# A minibinder against 3-deoxy-manno-octulosonate cytidylyltransferase

Target, from Bacteroidota: MIVNVQGDTPFIKKEPLARLIHAFEDSSVQVASLMQKISDPKLIQESSIVKVVTDLNNDALYFSRSVIPFQRDPSISTPTFEHIGVYAFRKKALLDFTTWPVSQLEATEKLEQLRYLEHGIKIRMVETDYSSVAIDTPEDLERAKILLANI

Starting binder, 79 residues: QLPFIVIGLRTGSDGKTYATILFEDEDEETGEYYPVIPNLAIQVDENGNISVELEPYDDMSEEEVENLRQKLLDYLTSN

Backbone model:
């Protein structure tokens, strides 16, 4: 499967997709998405970088363009996670989304996934160390084809 | 029972839900390769009927677009 990065679609490796699908072995999972630790502290402040905080089961508690969690005590080592906007859904969960109007927090943050949280639907977060491959040159395109062929 | 994998999800100004999805045929044992589908509009009407619209991409024929649209609709409406 080929994903073109030059449009709205990021190029995504097979390993993160496989981990995302494996989350559905838990029958309670209806919606899942990806997250990654933020290593550069300057990125944490970027509003284009969506932050996610999870409960102990890795179900999302909230997503925000603001910095979450707030680090009140600097002696506490708490990682910050970036939401990666790739989702997997069971059929019903995807169809339910289409029946719901834009919700208040969704509109405020400009984050469509908040519609699920506002309806009480959990999003299971799956941690990954993936990287996107940007297709800027003919060499990048050939590299992307080779990566997909080795699946 | 495989989930849909959605890379982009938005609500258009027309009120429709648009999804950019990765789709494979249900007979995955063959290893068939499918291109990225840039936009899929999904709606559920007041009677619970599902409708699907698919924007063609690349050089897809009208027949290829309709066949893929129907496969996606059948999957969404199946038990």
């Amino acid at each position: 499967m080929i994903v073109n990065v030059q449009g709205d679609t990021p190029f995504i490796k097979k390993e993160p997709l496989a981990r995302l699908i494996h989350a559905f072995e838990d029958s309670s999972v209806q919606v899942a998405s990806l997250m990654q630790k933020i290593s550069d502290p300057k990125l944490i402040q970027e509003s284009s970088i969506v932050k996610v905080v999870t409960d102990l089961n890795n179900d999302a508690l909230y997503f925000s363009r603001s910095v979450i969690p707030f680090q009140r005590d600097p002696s506490i080592s708490t990682p910050t996670f970036e939401h990666i906007g790739v989702y997997a859904f069971r059929k019903k969960a995807l169809l339910d989304f289409t029946t719901w109007p834009v919700s208040q927090l969704e509109a405020t943050e400009k984050l469509e996934q908040l519609r699920y949280l506002e309806h009480g639907i959990k999003i299971r977060m799956v941690e990954t160390d993936y990287s996107s491959v940007a297709i800027d040159t003919p060499e990048d395109l050939e590299r992307a084809k080779i990566l997909l062929a080795n699946i | 029972q495989l989930p849909f994998i959605v890379i982009g999800l938005r609500t258009g100004s027309d009120g429709k839900t648009y999804a950019t999805i990765l789709f494979e045929d249900e007979d995955e044992e063959t290893g068939e390769y499918y291109p990225v589908i840039p936009n899929l509009a999904i709606q559920v009407d007041e009677n619970g009927n599902i409708s699907v619209e698919l924007e063609p991409y690349d050089d897809m024929s009208e027949e290829e677009v309709e066949n893929l649209r129907q496969k996606l609709l059948d999957y969404l409406t199946s038990n």

The site is a largely hydrophobic stretch of the target's strands and helices. The binder's first strand pairs with it through backbone hydrogen bonds, Phe4 to target Phe89 and Val6 to target Tyr87. Other binder strands cover target Leu95 and Phe97 through Thr99, and the binder's tail reaches target Lys91.

Nothing here has been measured: every structure and every effect is a prediction. Each step is compared with the reference, the best design up to that point. Residues belong to the binder unless labelled as the target's.

## The first strand and nearby packing

Step 1 puts valine in place of Leu22, and binding probably persists unchanged. Leucine rests against target Val3 and Leu17, while the shorter valine only grazes Leu17. The pose shifts and brings Tyr33 onto target Phe11 and Ile12, and Tyr34 onto target Leu17, which may compensate. The starting design remains the reference.

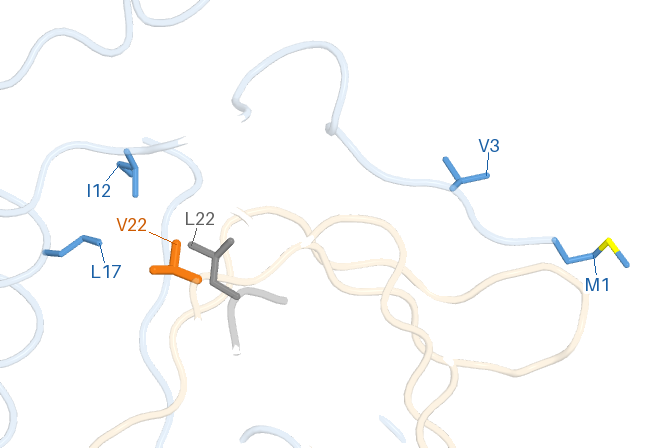
Valine in place of Leu22 near target Val3 and Leu17, with the old side chain gray, the new one orange and target residues blue. Here and below, any dashes link polar atoms that lie close in one sampled model; some don't hold up in repeat predictions, and the text doesn't count them.

Step 2, methionine in place of Pro3 and asparagine in place of Leu22, is probably looser than the reference. Proline sits against target Phe24, Ala88 and Phe89, and the variant cannot be placed reliably. Polar asparagine may suit Leu22's greasy surroundings poorly, but either change could be responsible.

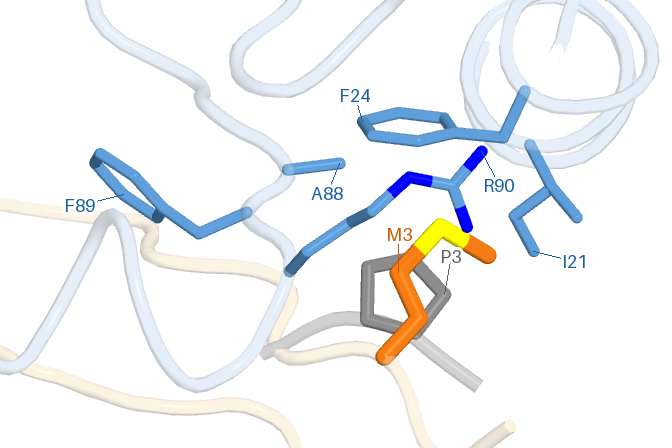
Methionine in place of Pro3, by target Phe24, Ala88 and Phe89.

Step 3 has tyrosine in place of Ile5 and leucine in place of Val6, and the predicted verdict on binding is steady. Position 5 keeps target Ile21 but loses Ala88. Position 6 leaves target Phe89 but keeps its backbone bond to Tyr87. Pro3 and Phe4 lose packing as the pose shifts, while Arg10 gains a backbone bond to target Glu112. Strand pairing may be what makes the larger side chains tolerable. Neither is kept.

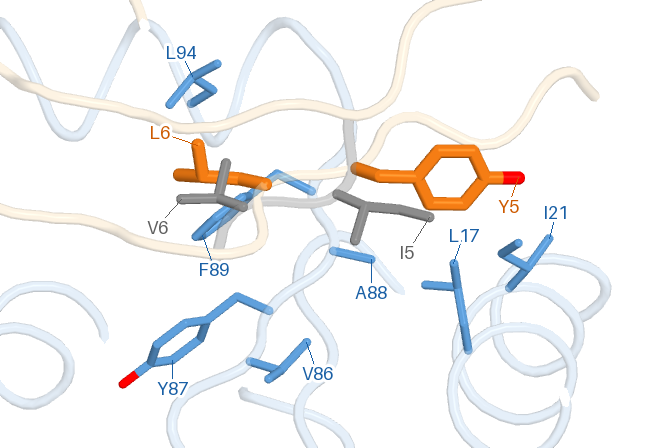
Tyrosine in place of Ile5 and leucine in place of Val6, by target Ile21, Tyr87 and Phe89.

Step 4 brings serine in place of Pro3, lysine in place of Ile5, and methionine in place of both Ile42 and Val44. The expected outcome is a loss, and no dependable pose emerges. The first two changes put polar groups on the hydrophobic patch around target Ala88, a plausible cost. The others alter the side chains covering target Thr98 and Thr99, so the blame cannot be assigned.

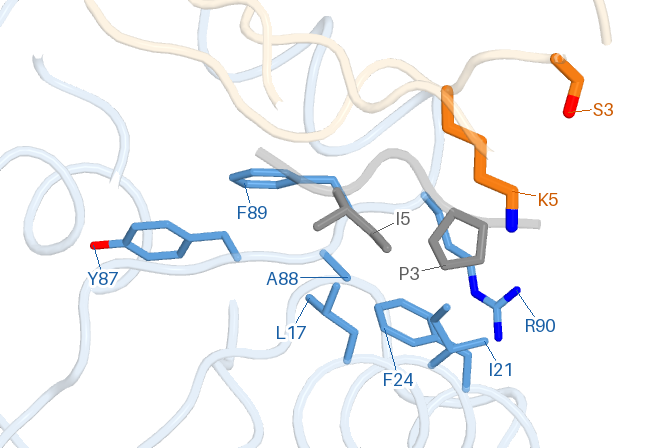
Serine in place of Pro3 and lysine in place of Ile5, laid onto the earlier pose by target Ile21, Phe24 and Ala88.

Step 5 combines lysine in place of Leu9, phenylalanine in place of Val36, leucine in place of Val44 and valine in place of Ile50. Binding probably deteriorates, and the pose is uncertain. In the reference, Leu9, Val44 and Ile50 lie on target Phe97, Thr99 and Leu95 respectively, while Val36 brushes target Val3 and Asn4. A charge beside Phe97 is one suspect among several.

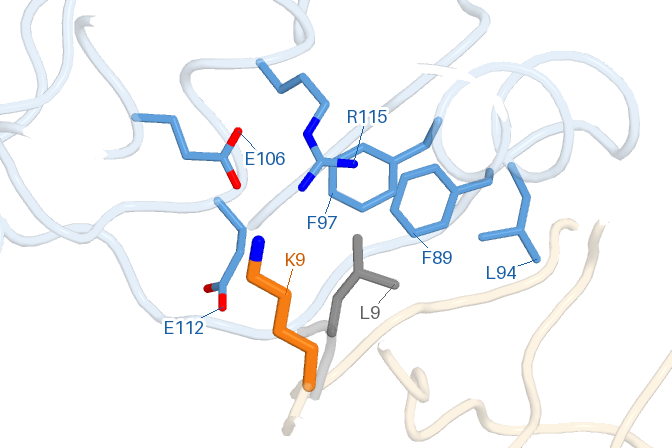
Lysine in place of Leu9, laid onto the earlier pose near target Phe97, Glu112 and Arg115.

## Loops and the edges of the site

Step 6, methionine in place of Ile37, is probably much tighter than the reference. Neither side chain makes a lasting target contact from this loop. The pose shifts and Phe4 comes to lie against target Lys91, but that hardly explains so large an effect. This variant becomes the reference.

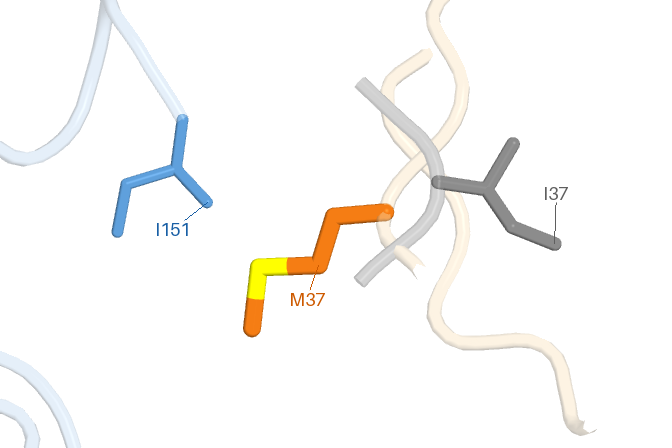
Methionine in place of Ile37, with target Ile151.

Step 7 puts histidine in place of Gly8, and predicted binding is much worsened. Glycine has no steady contact here, and the variant finds no reliable pose. In this design the loop just after the first strand may lack room for a ring, though the contacts do not establish that.

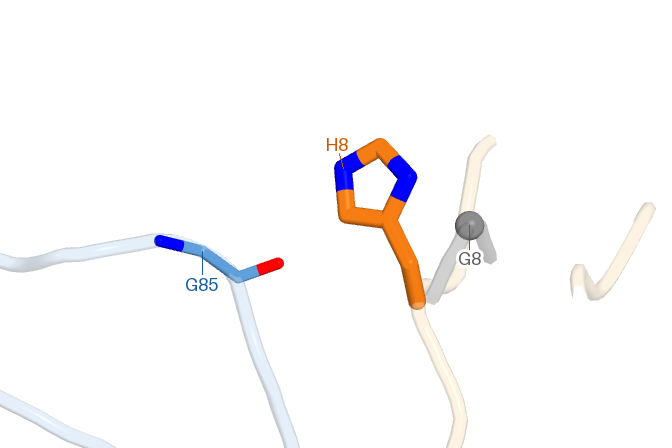
Histidine in place of Gly8, near target Gly85.

Step 8, tyrosine in place of Leu2, is expected to make no difference to engagement. Neither residue holds onto the target, so the aromatic ring apparently finds nothing to use. Met37 picks up target Leu141 without evident benefit, and the reference stands.

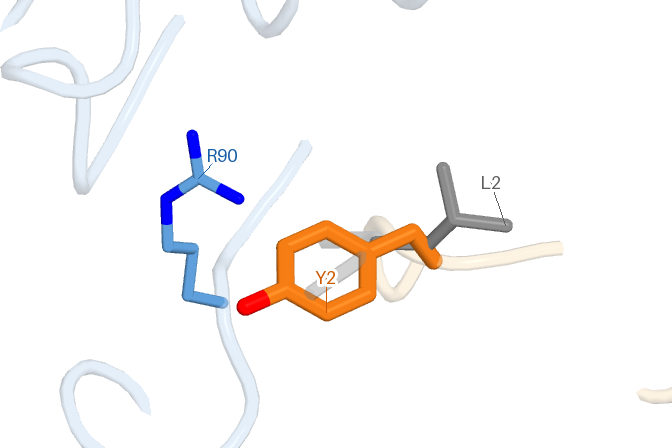
Tyrosine in place of Leu2 near target Arg90, with the old binder laid onto the new pose.

Step 9 carries phenylalanine in place of Leu2, glutamine in place of Leu22, lysine in place of Pro35 and valine in place of Ile42. Binding probably deteriorates sharply, leaving no trustworthy pose. Of the old residues, only Ile42 has a steady contact in the reference, with target Thr98. Shortening it could matter, as could losing proline's constraint on the backbone.

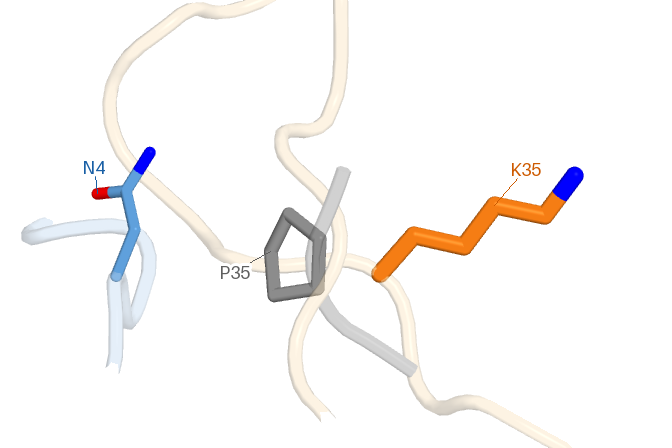
Lysine in place of Pro35, laid onto the earlier pose near target Asn4.

## The first two strands and the strand around Tyr33

Step 10 introduces isoleucine in place of Pro3, serine in place of Thr11, methionine in place of Ile21 and aspartate in place of Glu62. The variant is probably tighter and becomes the reference. Ile3 keeps target Phe24 and Ala88 but releases target Ile21. Ser11 retains the hydrogen bond to target Arg115 while giving up Val102. Met21 just reaches target Leu94, and position 62 remains out of contact. In the shifted pose, Gln1 bonds to target Arg90. Isoleucine generally suits a strand better than proline, but no single change can be credited.

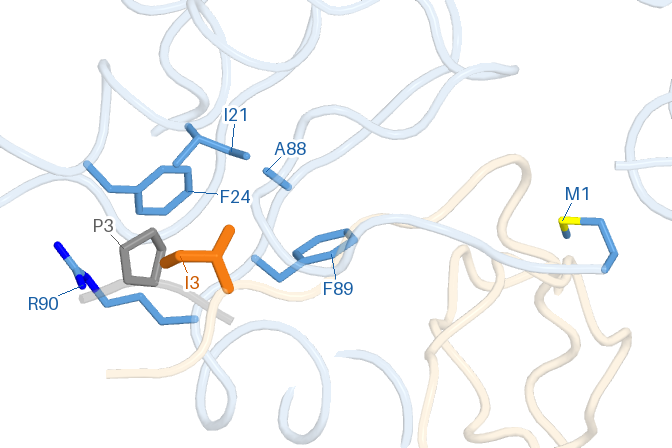
Isoleucine in place of Pro3, by target Ile21, Phe24 and Ala88.

Step 11 has isoleucine in place of Glu32 and alanine in place of Tyr33. The predicted verdict is much worsened binding, with an unresolved pose. Neither original residue steadily touches the target, so the contacts offer no explanation. The pair may instead support the binder's own structure.

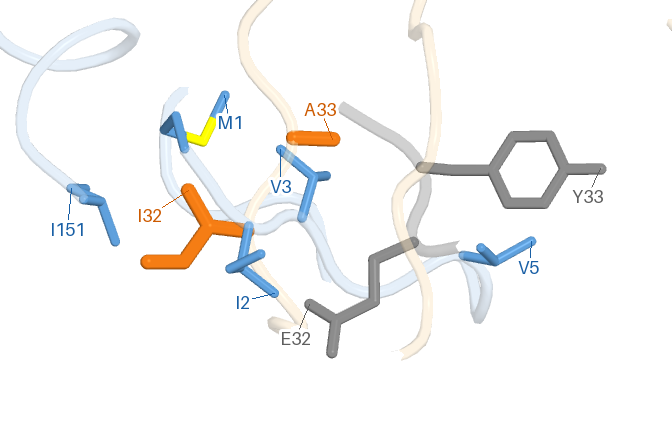
Isoleucine in place of Glu32 and alanine in place of Tyr33, laid onto the earlier pose near target Met1, Ile2 and Val3.

Step 12, serine in place of Arg10, is expected to leave engagement as it was. Arginine only skims target Glu112, and serine settles against it after a shift in pose. The positive charge seems dispensable despite its acidic neighbour. The reference keeps Arg10.

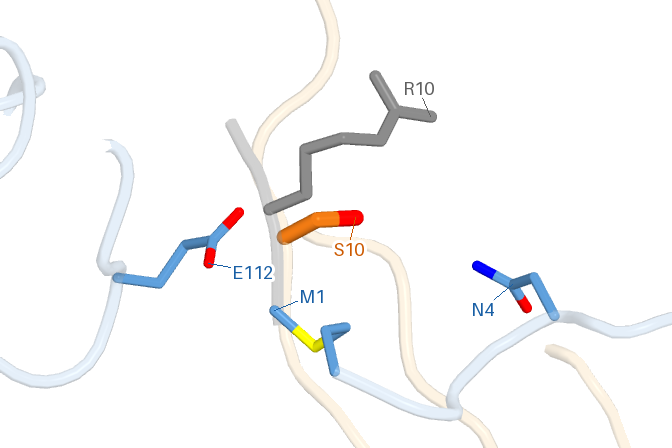
Serine in place of Arg10, near target Glu112.

Step 13 puts proline in place of Ile3 and aspartate in place of Glu32, and binding probably deteriorates. Proline regains target Ile21, and position 32 still makes no steady contact. As the pose moves, Ser11 bonds to target Glu112, and Thr17 and Val44 engage target Thr98. However, Gln1 loses target Arg90 and Ile42 loses target Thr98. The result fits a preference for Ile3, although the change at 32 clouds that reading.

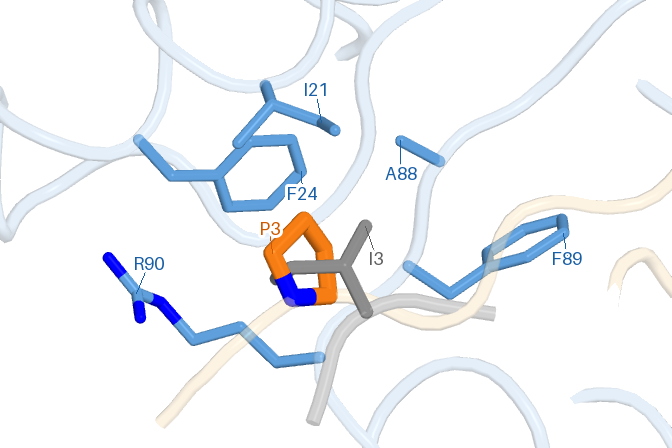
Proline in place of Ile3, by target Ile21, Phe24 and Ala88.

Step 14 combines aspartate in place of Glu32, phenylalanine in place of Tyr34, isoleucine in place of Pro35 and tyrosine in place of Ser78. It is probably much looser than the reference. Phe34 gains target Leu17 and Asp32 grazes target Lys14, but position 35 loses target Val3 and Phe11. In the shifted pose, backbone bonding to target Lys91 passes from position 78 to Leu76 and Thr77, and Val44 gains target Leu95. The new contacts apparently cannot offset the disruption.

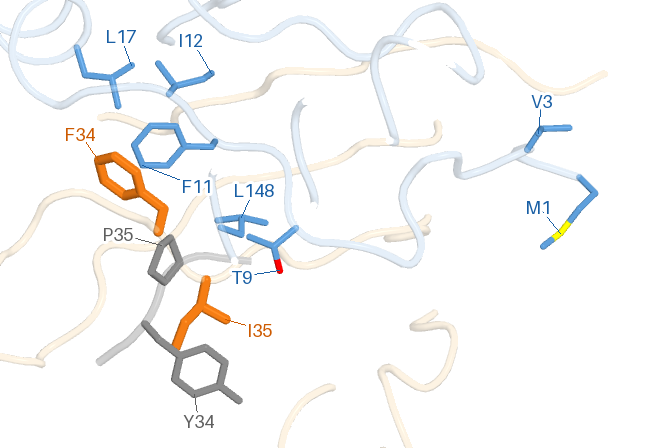
Phenylalanine in place of Tyr34 and isoleucine in place of Pro35, near target Val3, Phe11 and Leu17.

## The loops at Leu9 and Leu22, and the tail

Step 15 puts aspartate in place of Leu9, and predicted binding is much worsened. Leucine lies against target Phe97. Aspartate ends up, in a different pose, beside the like charge of target Glu112. Lost hydrophobic packing and electrostatic repulsion probably both contribute.

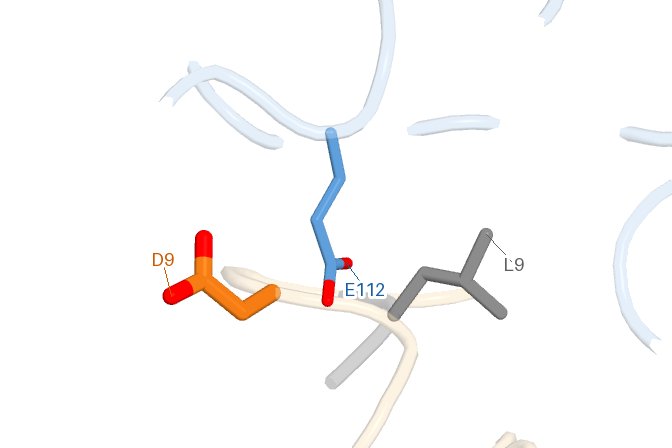
Aspartate in place of Leu9 near target Glu112, with the old binder laid onto the new pose.

Step 16 has methionine in place of Leu22 and tryptophan in place of Tyr34. The expected outcome is a large loss, with no convincing pose. Leu22 only brushes target Leu17 and Tyr34 has no steady contact, so lost contacts explain little. Crowding by the larger indole is one possibility.

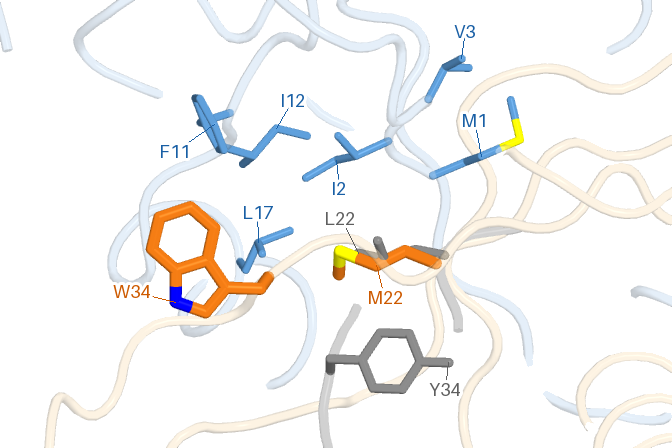
Methionine in place of Leu22 and tryptophan in place of Tyr34, near target Phe11, Ile12 and Leu17.

With leucine in place of Ile7 and lysine in place of Glu24 in step 17, binding probably deteriorates severely. Ile7 rests on target Val86 and Glu24 lightly touches target Thr9, but the variant cannot be positioned with confidence. Either the altered branching in the first strand or the charge reversal could be the cause.

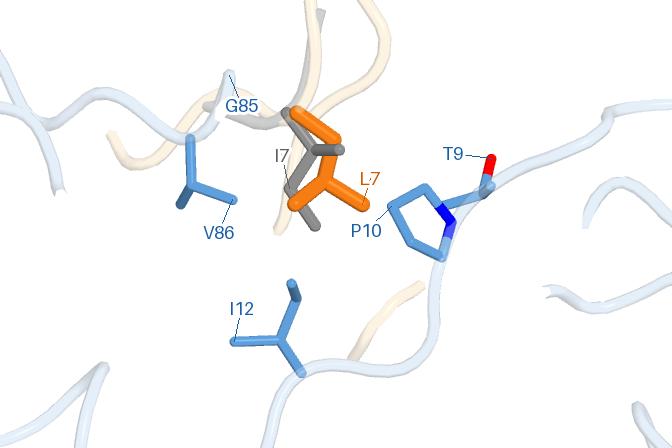
Leucine in place of Ile7, near target Pro10 and Val86.

Step 18, serine in place of Leu9 and isoleucine in place of Leu22, is probably much looser than the reference. Its pose is unreliable. Serine is too small and polar to cover target Phe97 as leucine does. Since valine was tolerated at 22 in the starting design, position 9 is the likelier cause.

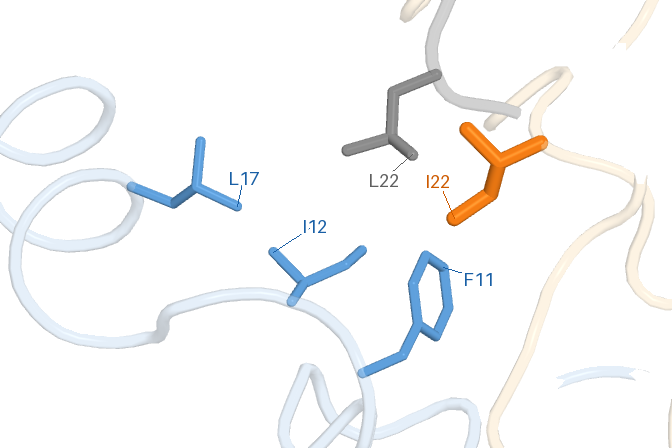
Isoleucine in place of Leu22, laid onto the earlier pose near target Phe11, Ile12 and Leu17.

Step 19 brings histidine in place of Gly8 and aspartate in place of Asn79. Predicted binding is improved, and both changes are kept. Glycine skims target Gly85, whereas histidine reaches lightly to target Ile135 and Leu141. Position 79 stays at the fringe of target Lys91, where a negative charge may help. Met37 gains target Leu148, Thr17 bonds to target Thr98, and Val44 replaces Ile42 against that threonine. The same histidine was strongly disfavored in step 7, so its effect seems to depend on the step 10 changes, on Asp79, or on both.

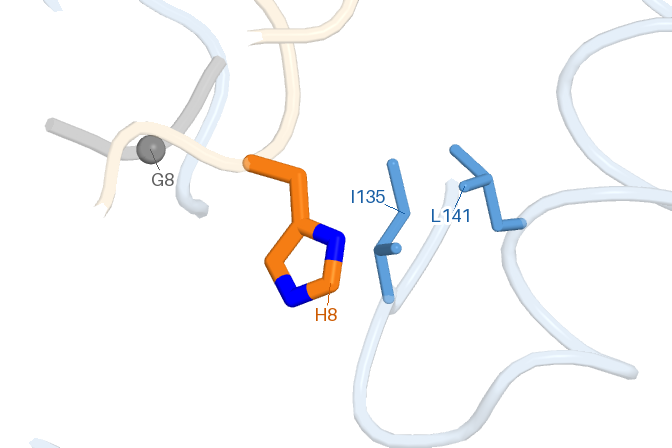
Histidine in place of Gly8, near target Ile135 and Leu141.

## The interface as a whole

The best design comes from step 19. It carries Ile3, His8, Ser11, Met21, Met37, Asp62 and Asp79, and is predicted to bind far better than the start, with a confidently modelled interface.

Final binder: QLIFIVIHLRSGSDGKTYATMLFEDEDEETGEYYPVMPNLAIQVDENGNISVELEPYDDMSDEEVENLRQKLLDYLTSD

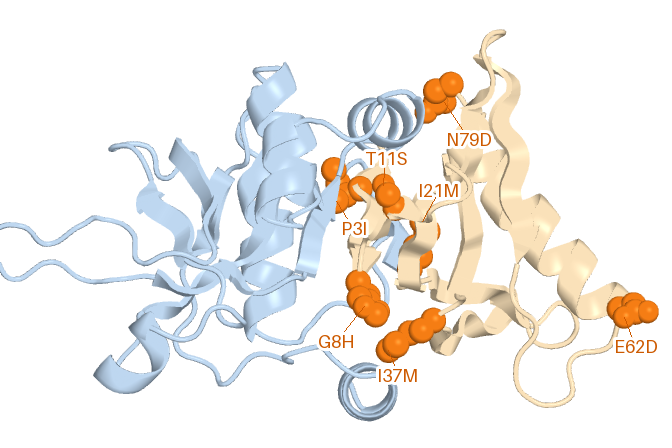
The final complex, with the target pale blue, the binder pale orange and side chains that differ from the start as orange spheres.

The predictions favor a hydrophobic first strand that pairs with the target's backbone. In the final model, Phe4 and Val6 bond to target Phe89 and Tyr87, while Gln1, Ile3 and Ile5 pair with target Val5, Val3 and Met1. Nonpolar side chains at 3 through 7 cover target Ile21, Phe24, Ala88, Phe89, Leu94 and Ile135.

Around that strand, the models favor leucine at 9 against target Phe97, a small hydroxyl side chain at 11 for target Arg115, and Thr17, Val44 and Ile50 over target Leu95 through Thr99. Methionine at 37 gives the clearest predicted gain from a single change, and ends up against target Lys145 and Leu148. Leu22 finishes against target Met1 and Leu148, and the tail holds target Lys91 through a backbone bond.

The predictions argue most directly against an acid at 9, near target Glu112. Other polar residues at 9, polar residues at 3, 5 or 22, and changes across 32 through 35 also accompany losses, though always in combinations. Positions 2 and 10 appear more forgiving, and histidine at 8 is favored only in the context of the later design.